Designing a small binder for a charged and greasy patch

A surface that mixes charges with greasy side chains poses an awkward problem: a binder must cover the nonpolar parts without stranding the charges away from water. Our target, the regulator of nucleoside diphosphate kinase from Cyclobacteriaceae, has such a site, with Ile11, Phe14 and Met76 near Asp13, Asp17 and several arginines.

The target sequence: MQEPIMVTTSIYDFIKDRIRRKRVTPAEEQLLTAELQTAKQVVSRELPENVVKVGSRVSIKDHTLGIEKEYHFVGMGKSKPSKGRYAIDSSIALATLGRKEGNVIDWTFDDSMRKIEILSVKNTV

The starting 72-residue minibinder: GDDDEEEKKIEQEFFEIMFRRTLLRLAALGGDATTTTINTTIARTVNEYSFLQPMDEAFYRRFARYFYRNYQ

Here is the predicted structure of the unmutated complex.
């Protein structure tokens, strides 16, 4: 059993809305619905510095593919993958929001389950 | 154009999320809300949901207009 994600109410509302409006894949819908059932909702000041949130720069290891990559999670409409910026509704953002540095999770991408690890979370102040 | 219509649909979706949360916050404060309390609550919600769109004066005013149109 994976640890509950920790998110602000605004992110909780956002994810729930994306599921309701079918703006996520069927696999994402199943996984995210389960995550929301146990999610810890907090106010922004209660989010630890090692938790993935909007604005985080996150290093992620994909153990299944043997790839390590850095992501800068940004707001809606601001995606620019050539610059390492990924919108909050991207598959990798949805898989990692609210998770702590050091977490290893199983997540389904394009019908393939992959094991990913959050190596580091950096938040700009 | 089709892009313009899709952008309006997406903004409407975000405004619905923010509207529901604003109403819940006002209900939690109890009783009759003053204009000042309503505007303050709108501002808090826009701030917390800024990741949905760039936070600027136009976004704030569009949501405030939407809120008052639908609140009554």
């Amino acid at each position: 059993m994976q640890e509950p994600i920790m998110v602000t109410t605004s992110i909780y509302d956002f994810i729930k809305d994306r599921i309701r409006r079918k703006r996520v894949t069927p696999a994402e819908e199943q996984l995210l619905t389960a995550e929301l059932q146990t999610a810890k909702q907090v106010v922004s000041r209660e989010l630890p510095e090692n938790v993935v949130k909007v604005g985080s720069r996150v290093s992620i290891k994909d153990h299944t593919l043997g790839i390590e990559k850095e992501y800068h999670f940004v707001g809606m409409g601001k995606s620019k993958p050539s610059k390492g910026r990924y919108a909050i509704d991207s598959s990798i953002a949805l898989a990692t929001l609210g998770r702590k540095e050091g977490n290893v999770i199983d997540w389904t991408f394009d019908d393939s389950m992959r094991k990913i690890e959050i190596l580091s979370v950096k938040n700009t102040v | 154009g089709d892009d313009d219509e899709e952008e309006k649909k997406i903004e409407q979706e975000f405004f619905e999320i923010m509207f529901r949360r604003t109403l819940l916050r006002l209900a939690a404060l109890g009783g009759d809300a003053t204009t000042t309390t309503i505007n303050t609550t709108i501002a808090r919600t826009v701030n917390e949901y800024s990741f949905l769109q760039p936070m600027d004066e136009a976004f704030y005013r569009r949501f405030a207009r939407y809120f008052y149109r639908n609140y009554q």

All structures and outcomes here are predictions from a structural model, unverified by experiment. Each mutant is built on and compared with the best design so far, the template.

The binder bearing asparagine 39 to aspartate and phenylalanine 51 to asparagine is predicted to engage the target more tightly than the starting design. Position 39 makes no lasting contact either way. In the binder's loop, Phe51 lay against target Ser10, Ile11, Phe14 and Val54, whereas Asn51 keeps only Val54. Neighboring Leu52 now covers Ser10 and Ile11 and takes over a backbone hydrogen bond to target Met76, so the loop may simply sit better. This becomes the template.

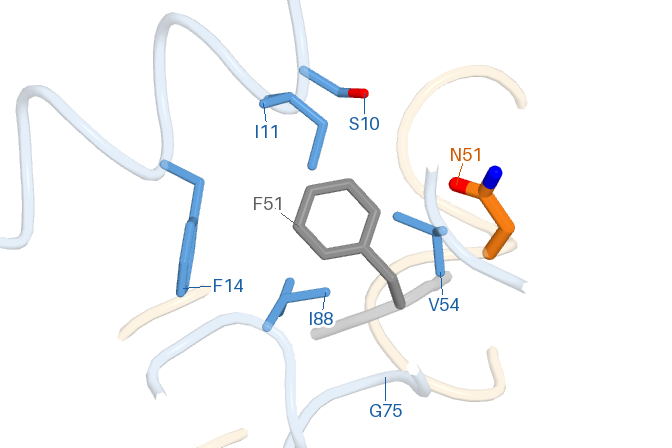
Phenylalanine 51 to asparagine near target Ser10, Ile11, Phe14 and Val54, with the old side chain gray, the new orange and target residues blue. Throughout, dashed lines are the polar contacts of just the one model drawn; only those that persist from model to model count as bonds in the text.

Carrying glutamate 6 to tyrosine and tyrosine 49 to asparagine, the binder is greatly impaired in predicted binding. No reliable pose emerges. Glu6 had no regular partner, but Tyr49, on the second helix, rested on target Ser10 and hydrogen-bonded to Asp13. Asparagine may be too short for that job.

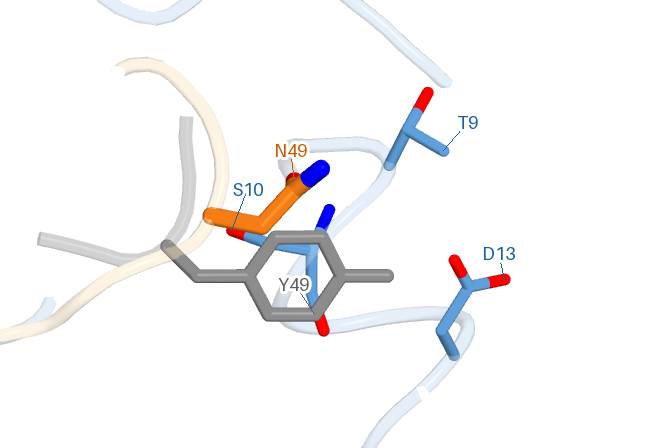
Tyrosine 49 to asparagine, overlaid on the template's pose, near target Thr9, Ser10 and Asp13.

With glutamate 13 to threonine and leucine 52 to alanine, the modelled hold loosens sharply. The binder's position becomes uncertain. Its Glu13, on the first helix, formed salt bridges with target Arg18 and Arg23, which threonine cannot, and alanine offers little of leucine's greasy surface.

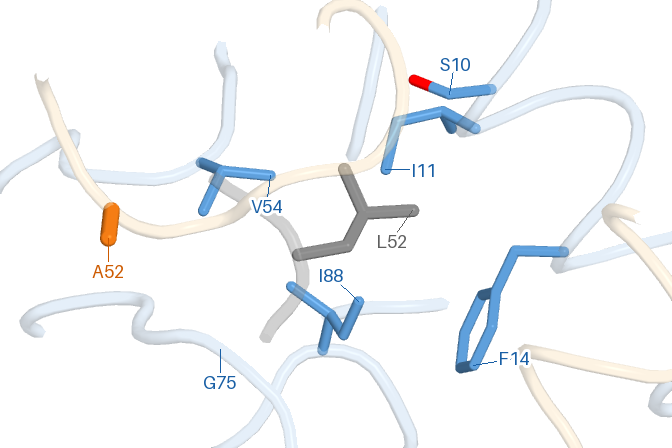
Leucine 52 to alanine, overlaid on the template's pose, near target Ser10, Ile11 and Ile88.

Checked in silico, phenylalanine 14 to tryptophan with leucine 52 to valine looks like a wash. Binder Trp14 stays on target Phe14 and trades Met76 for Ile88. Val52 retains only Ile11, and the backbone hydrogen bonds to target Met76 and Ser10 disappear. The larger ring may offset these losses. The template stays.

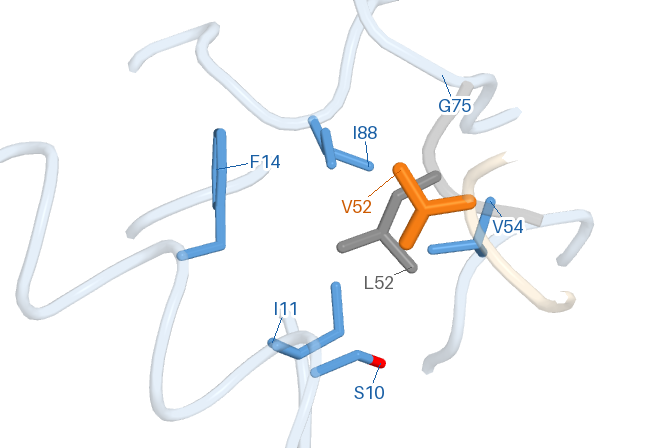
Leucine 52 to valine near target Ser10, Ile11 and Ile88.

The mutant combining glutamate 6 to tyrosine, isoleucine 10 to leucine and tyrosine 49 to asparagine is likely to bind far less avidly than the template. It has no convincing pose. Swapping Ile10, which touched target Met76, fails to rescue the other two changes.

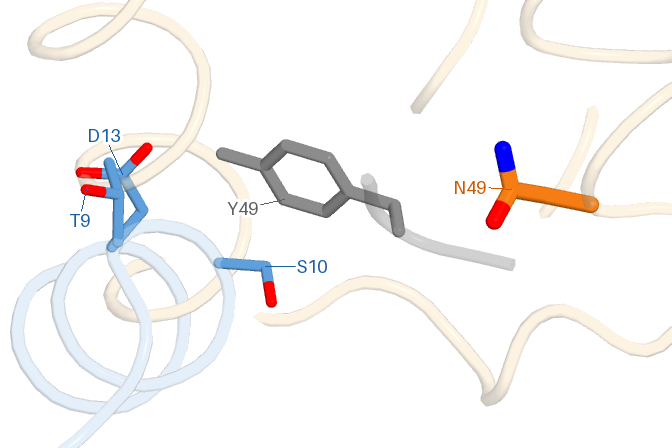
Tyrosine 49 to asparagine, superimposed on the template's pose, beside target Ser10 and Asp13.

The binder bearing glutamate 16 to aspartate and leucine 52 to aspartate is expected to engage much less tightly. The model cannot place it with confidence. Shortening binder Glu16 may strain its salt bridge to target Arg21, while Asp52 would push a charge toward nonpolar Ile11 and Ile88.

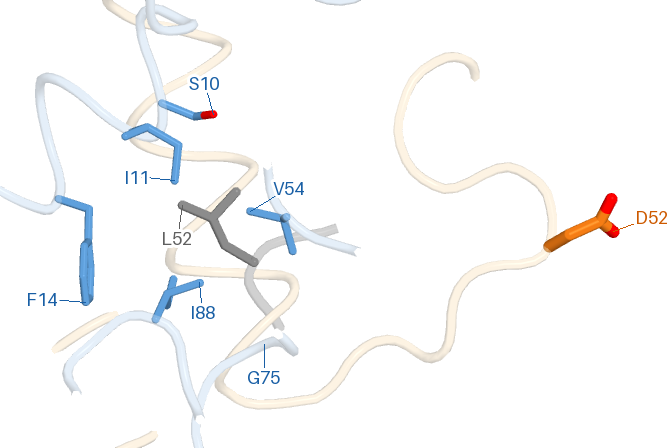
Leucine 52 to aspartate, overlaid on the template's pose, near target Ile11 and Ile88.

Carrying glutamate 6 to tyrosine, lysine 9 to arginine and glutamine 53 to methionine, the binder is improved in predicted binding. Tyr6 grazes target Met76 and Gly77, and Met53 skims Met76 as glutamine did. Arg9 lies against target Arg23, plausible despite their like charges because arginines can stack. Binder Pro54 leaves target Lys78. No single change can claim the gain, and all three enter the template. Tyr6 being acceptable here casts suspicion on Asn49 in the earlier losses.

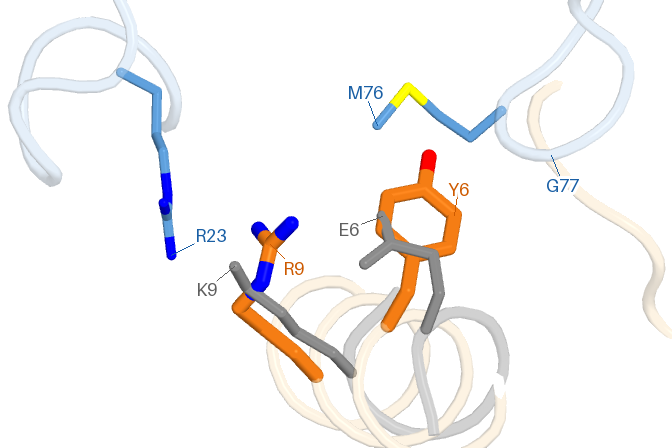
Lysine 9 to arginine and glutamate 6 to tyrosine near target Arg23, Met76 and Gly77.

With glutamate 16 to isoleucine and arginine 21 to phenylalanine, the computed hold loosens greatly. Binder Phe21 still touches target Thr9, but the salt bridges from position 21 to target Asp13 and from position 16 to target Arg21 are gone. Greasy side chains seem poor substitutes opposite these charges.

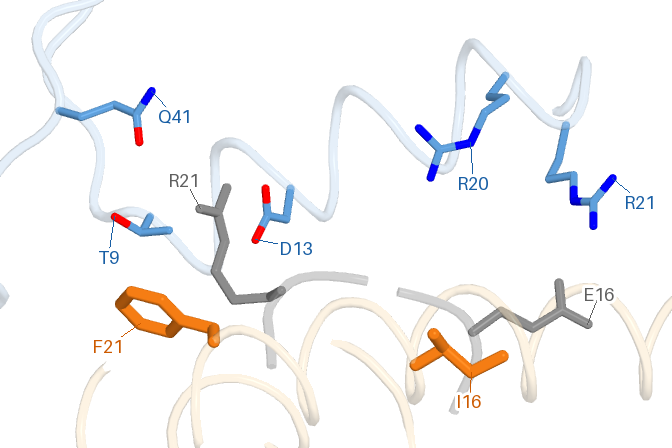
Arginine 21 to phenylalanine and glutamate 16 to isoleucine near target Thr9, Asp13 and Arg21.

In silico, tyrosine 6 to asparagine, isoleucine 17 to methionine and arginine 21 to valine together look like a major downgrade. Asn6 loses its light contacts, and Met17 keeps target Asp17 while trading Asp13 for Phe14. Val21 only brushes target Asp13, so the missing salt bridge is again a suspect.

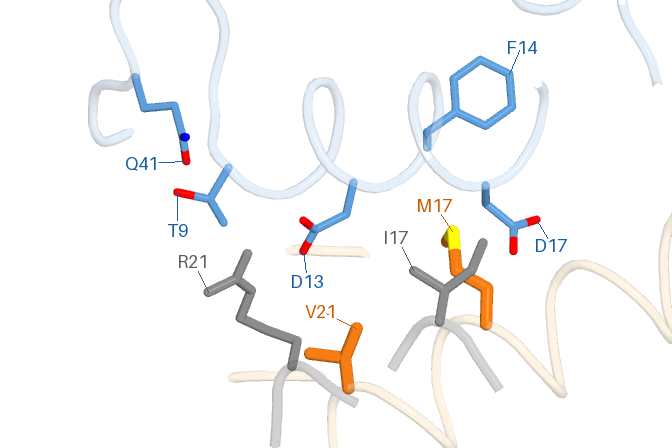
Isoleucine 17 to methionine and arginine 21 to valine near target Asp13, Phe14 and Asp17.

The glutamate 13 to arginine, leucine 52 to serine mutant is likely to bind far less avidly. No dependable pose appears. Binder Arg13 would face target Arg18 and Arg23 with the same charge, and small, polar serine is unlikely to replace leucine against Ile11, Phe14 and Ile88.

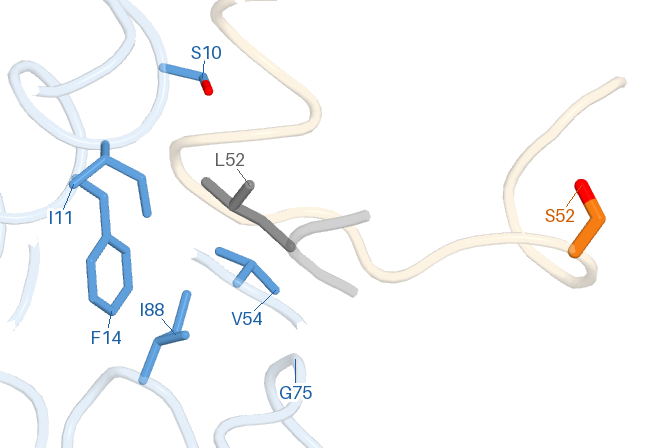
Leucine 52 to serine, overlaid on the template's pose, near target Ile11, Phe14 and Ile88.

The binder bearing tyrosine 6 to glutamate, tyrosine 49 to histidine and alanine 58 to glycine is predicted to engage about as tightly as the template. Glu6 just reaches target Gly77, and position 58 stays clear. His49 preserves the contact with target Ser10 and the hydrogen bond to Asp13, suggesting that a smaller polar ring can serve. These changes are not kept.

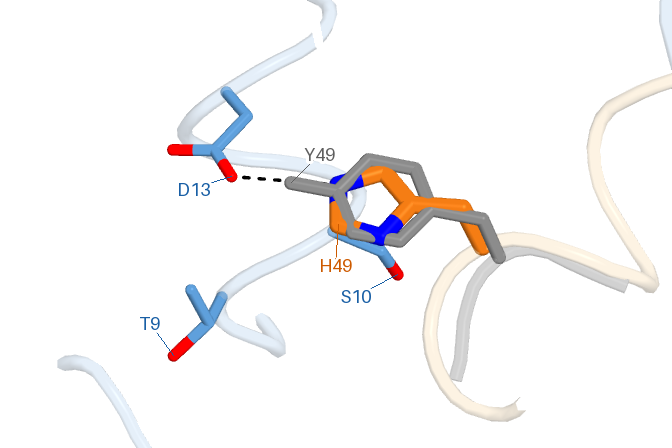
Tyrosine 49 to histidine near target Thr9, Ser10 and Asp13.

Carrying glutamate 16 to leucine, isoleucine 17 to phenylalanine and arginine 21 to phenylalanine, the binder is severely impaired in modelled binding. Its placement is unresolved. The side chains that paired with target Arg21 and Asp13 are gone, and a bulky ring at 17 may crowd Asp17.

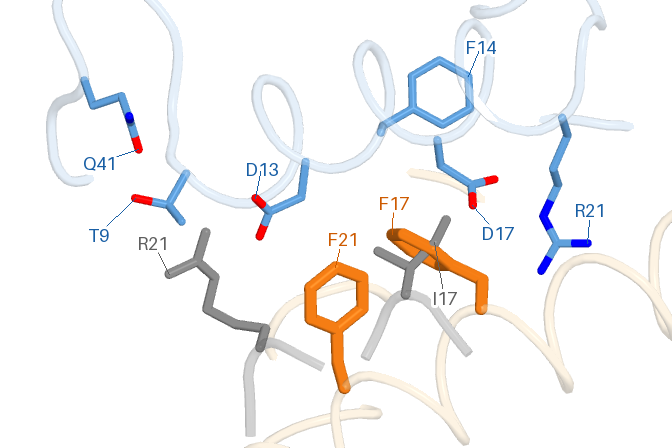
Isoleucine 17 and arginine 21, each to phenylalanine, near target Asp13, Asp17 and Arg21.

With tyrosine 49 to tryptophan and asparagine 51 to serine, the predicted hold loosens markedly. Ser51 still meets target Val54. Trp49 covers target Ser10 and Asp13 and adds Phe14, but drops the hydrogen bond to Asp13, which may matter more than extra surface.

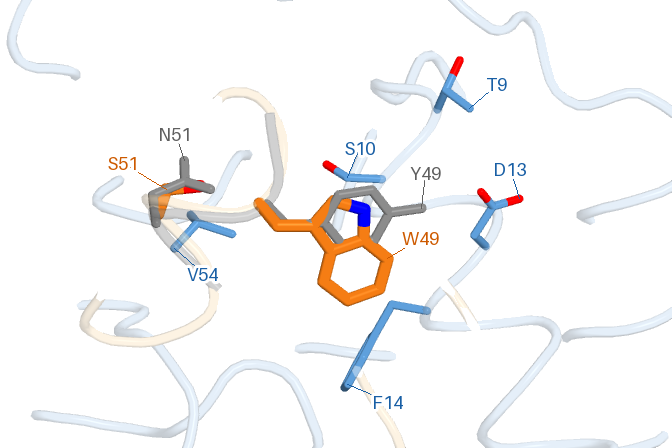
Tyrosine 49 to tryptophan and asparagine 51 to serine near target Asp13, Phe14 and Val54.

Checked in silico, phenylalanine 14 to tyrosine with isoleucine 17 to glutamine looks like a large downgrade. Gln17 gains a hydrogen bond to target Asp17 but leaves Asp13, and Tyr14 keeps target Met76 but loses Phe14. Added polarity may cost more than the new bond repays.

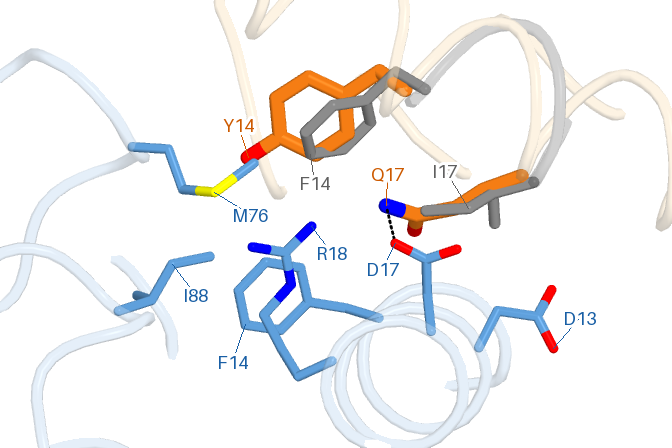
Isoleucine 17 to glutamine and phenylalanine 14 to tyrosine near target Phe14, Asp17 and Met76.

The tyrosine 6 to tryptophan, arginine 25 to lysine mutant is likely to bind much less avidly. Trp6 settles on target Gly77, and Lys25 gives up a faint touch on Thr9. These small differences hardly explain the drop, though binder Phe14 also loses target Phe14 and Met76.

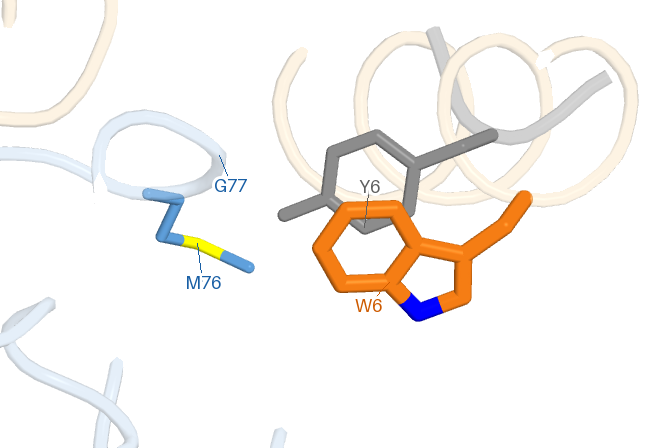
Tyrosine 6 to tryptophan near target Met76 and Gly77.

The binder bearing tyrosine 6 to tryptophan and glutamate 16 to leucine is expected to engage far less tightly. The pose shifts, and neither new side chain finds a stable partner. The salt bridge to target Arg21 vanishes, as does binder Arg9's contact with Arg23.

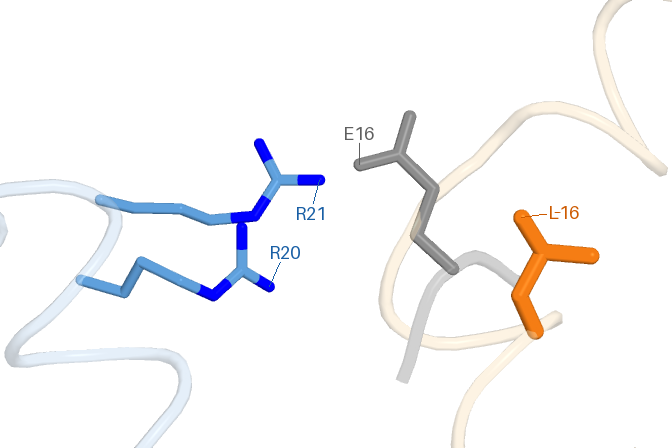
Glutamate 16 to leucine near target Arg20 and Arg21.

Carrying isoleucine 10 to tryptophan and isoleucine 17 to lysine, the binder is greatly impaired in computed binding. No trustworthy pose results. Lysine might seem suited to target Asp13 and Asp17, but it may fit worse than isoleucine did, or Trp10 may crowd Met76.

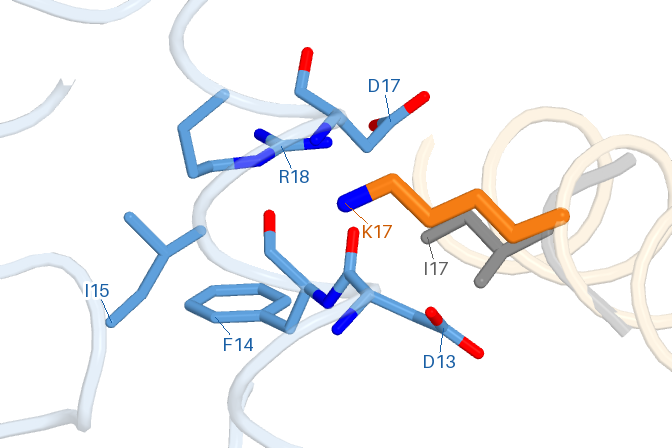
Isoleucine 17 to lysine, overlaid on the template's pose, near target Asp13, Phe14 and Asp17.

The best design overall carries Tyr6, Arg9, Asp39, Asn51 and Met53. It has a confidently modelled interface and is predicted to bind far better than the start.

Its sequence: GDDDEYEKRIEQEFFEIMFRRTLLRLAALGGDATTTTIDTTIARTVNEYSNLMPMDEAFYRRFARYFYRNYQ

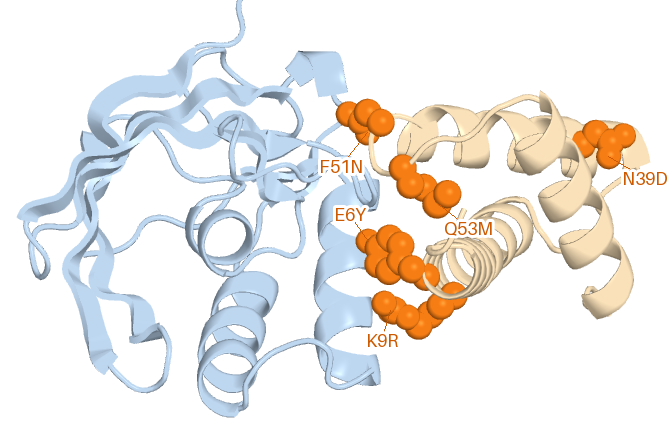
The final complex, with the target pale blue, the binder pale orange and side chains that differ from the start as orange spheres.

The predictions favor charge pairing beside a greasy core, though every mutant combines changes, so individual roles remain inferences. On the binder, they favor glutamate at 13 for target Arg18 and Arg23, glutamate at 16 for target Arg21, and arginine at 21 for target Asp13. Position 49 suits a ring that hydrogen-bonds to that same aspartate, tyrosine or histidine. Binder Ile10, Phe14 and Leu52 cover the target's Ile11, Phe14, Met76 and Ile88, with tryptophan at 14 and valine at 52 tolerated together. Isoleucine is favored at 17, and position 51 needs no large ring. The models argue against stripping out the salt bridges, putting tiny or polar residues at 52, making 17 polar, and placing tryptophan at 6, 10 or 49.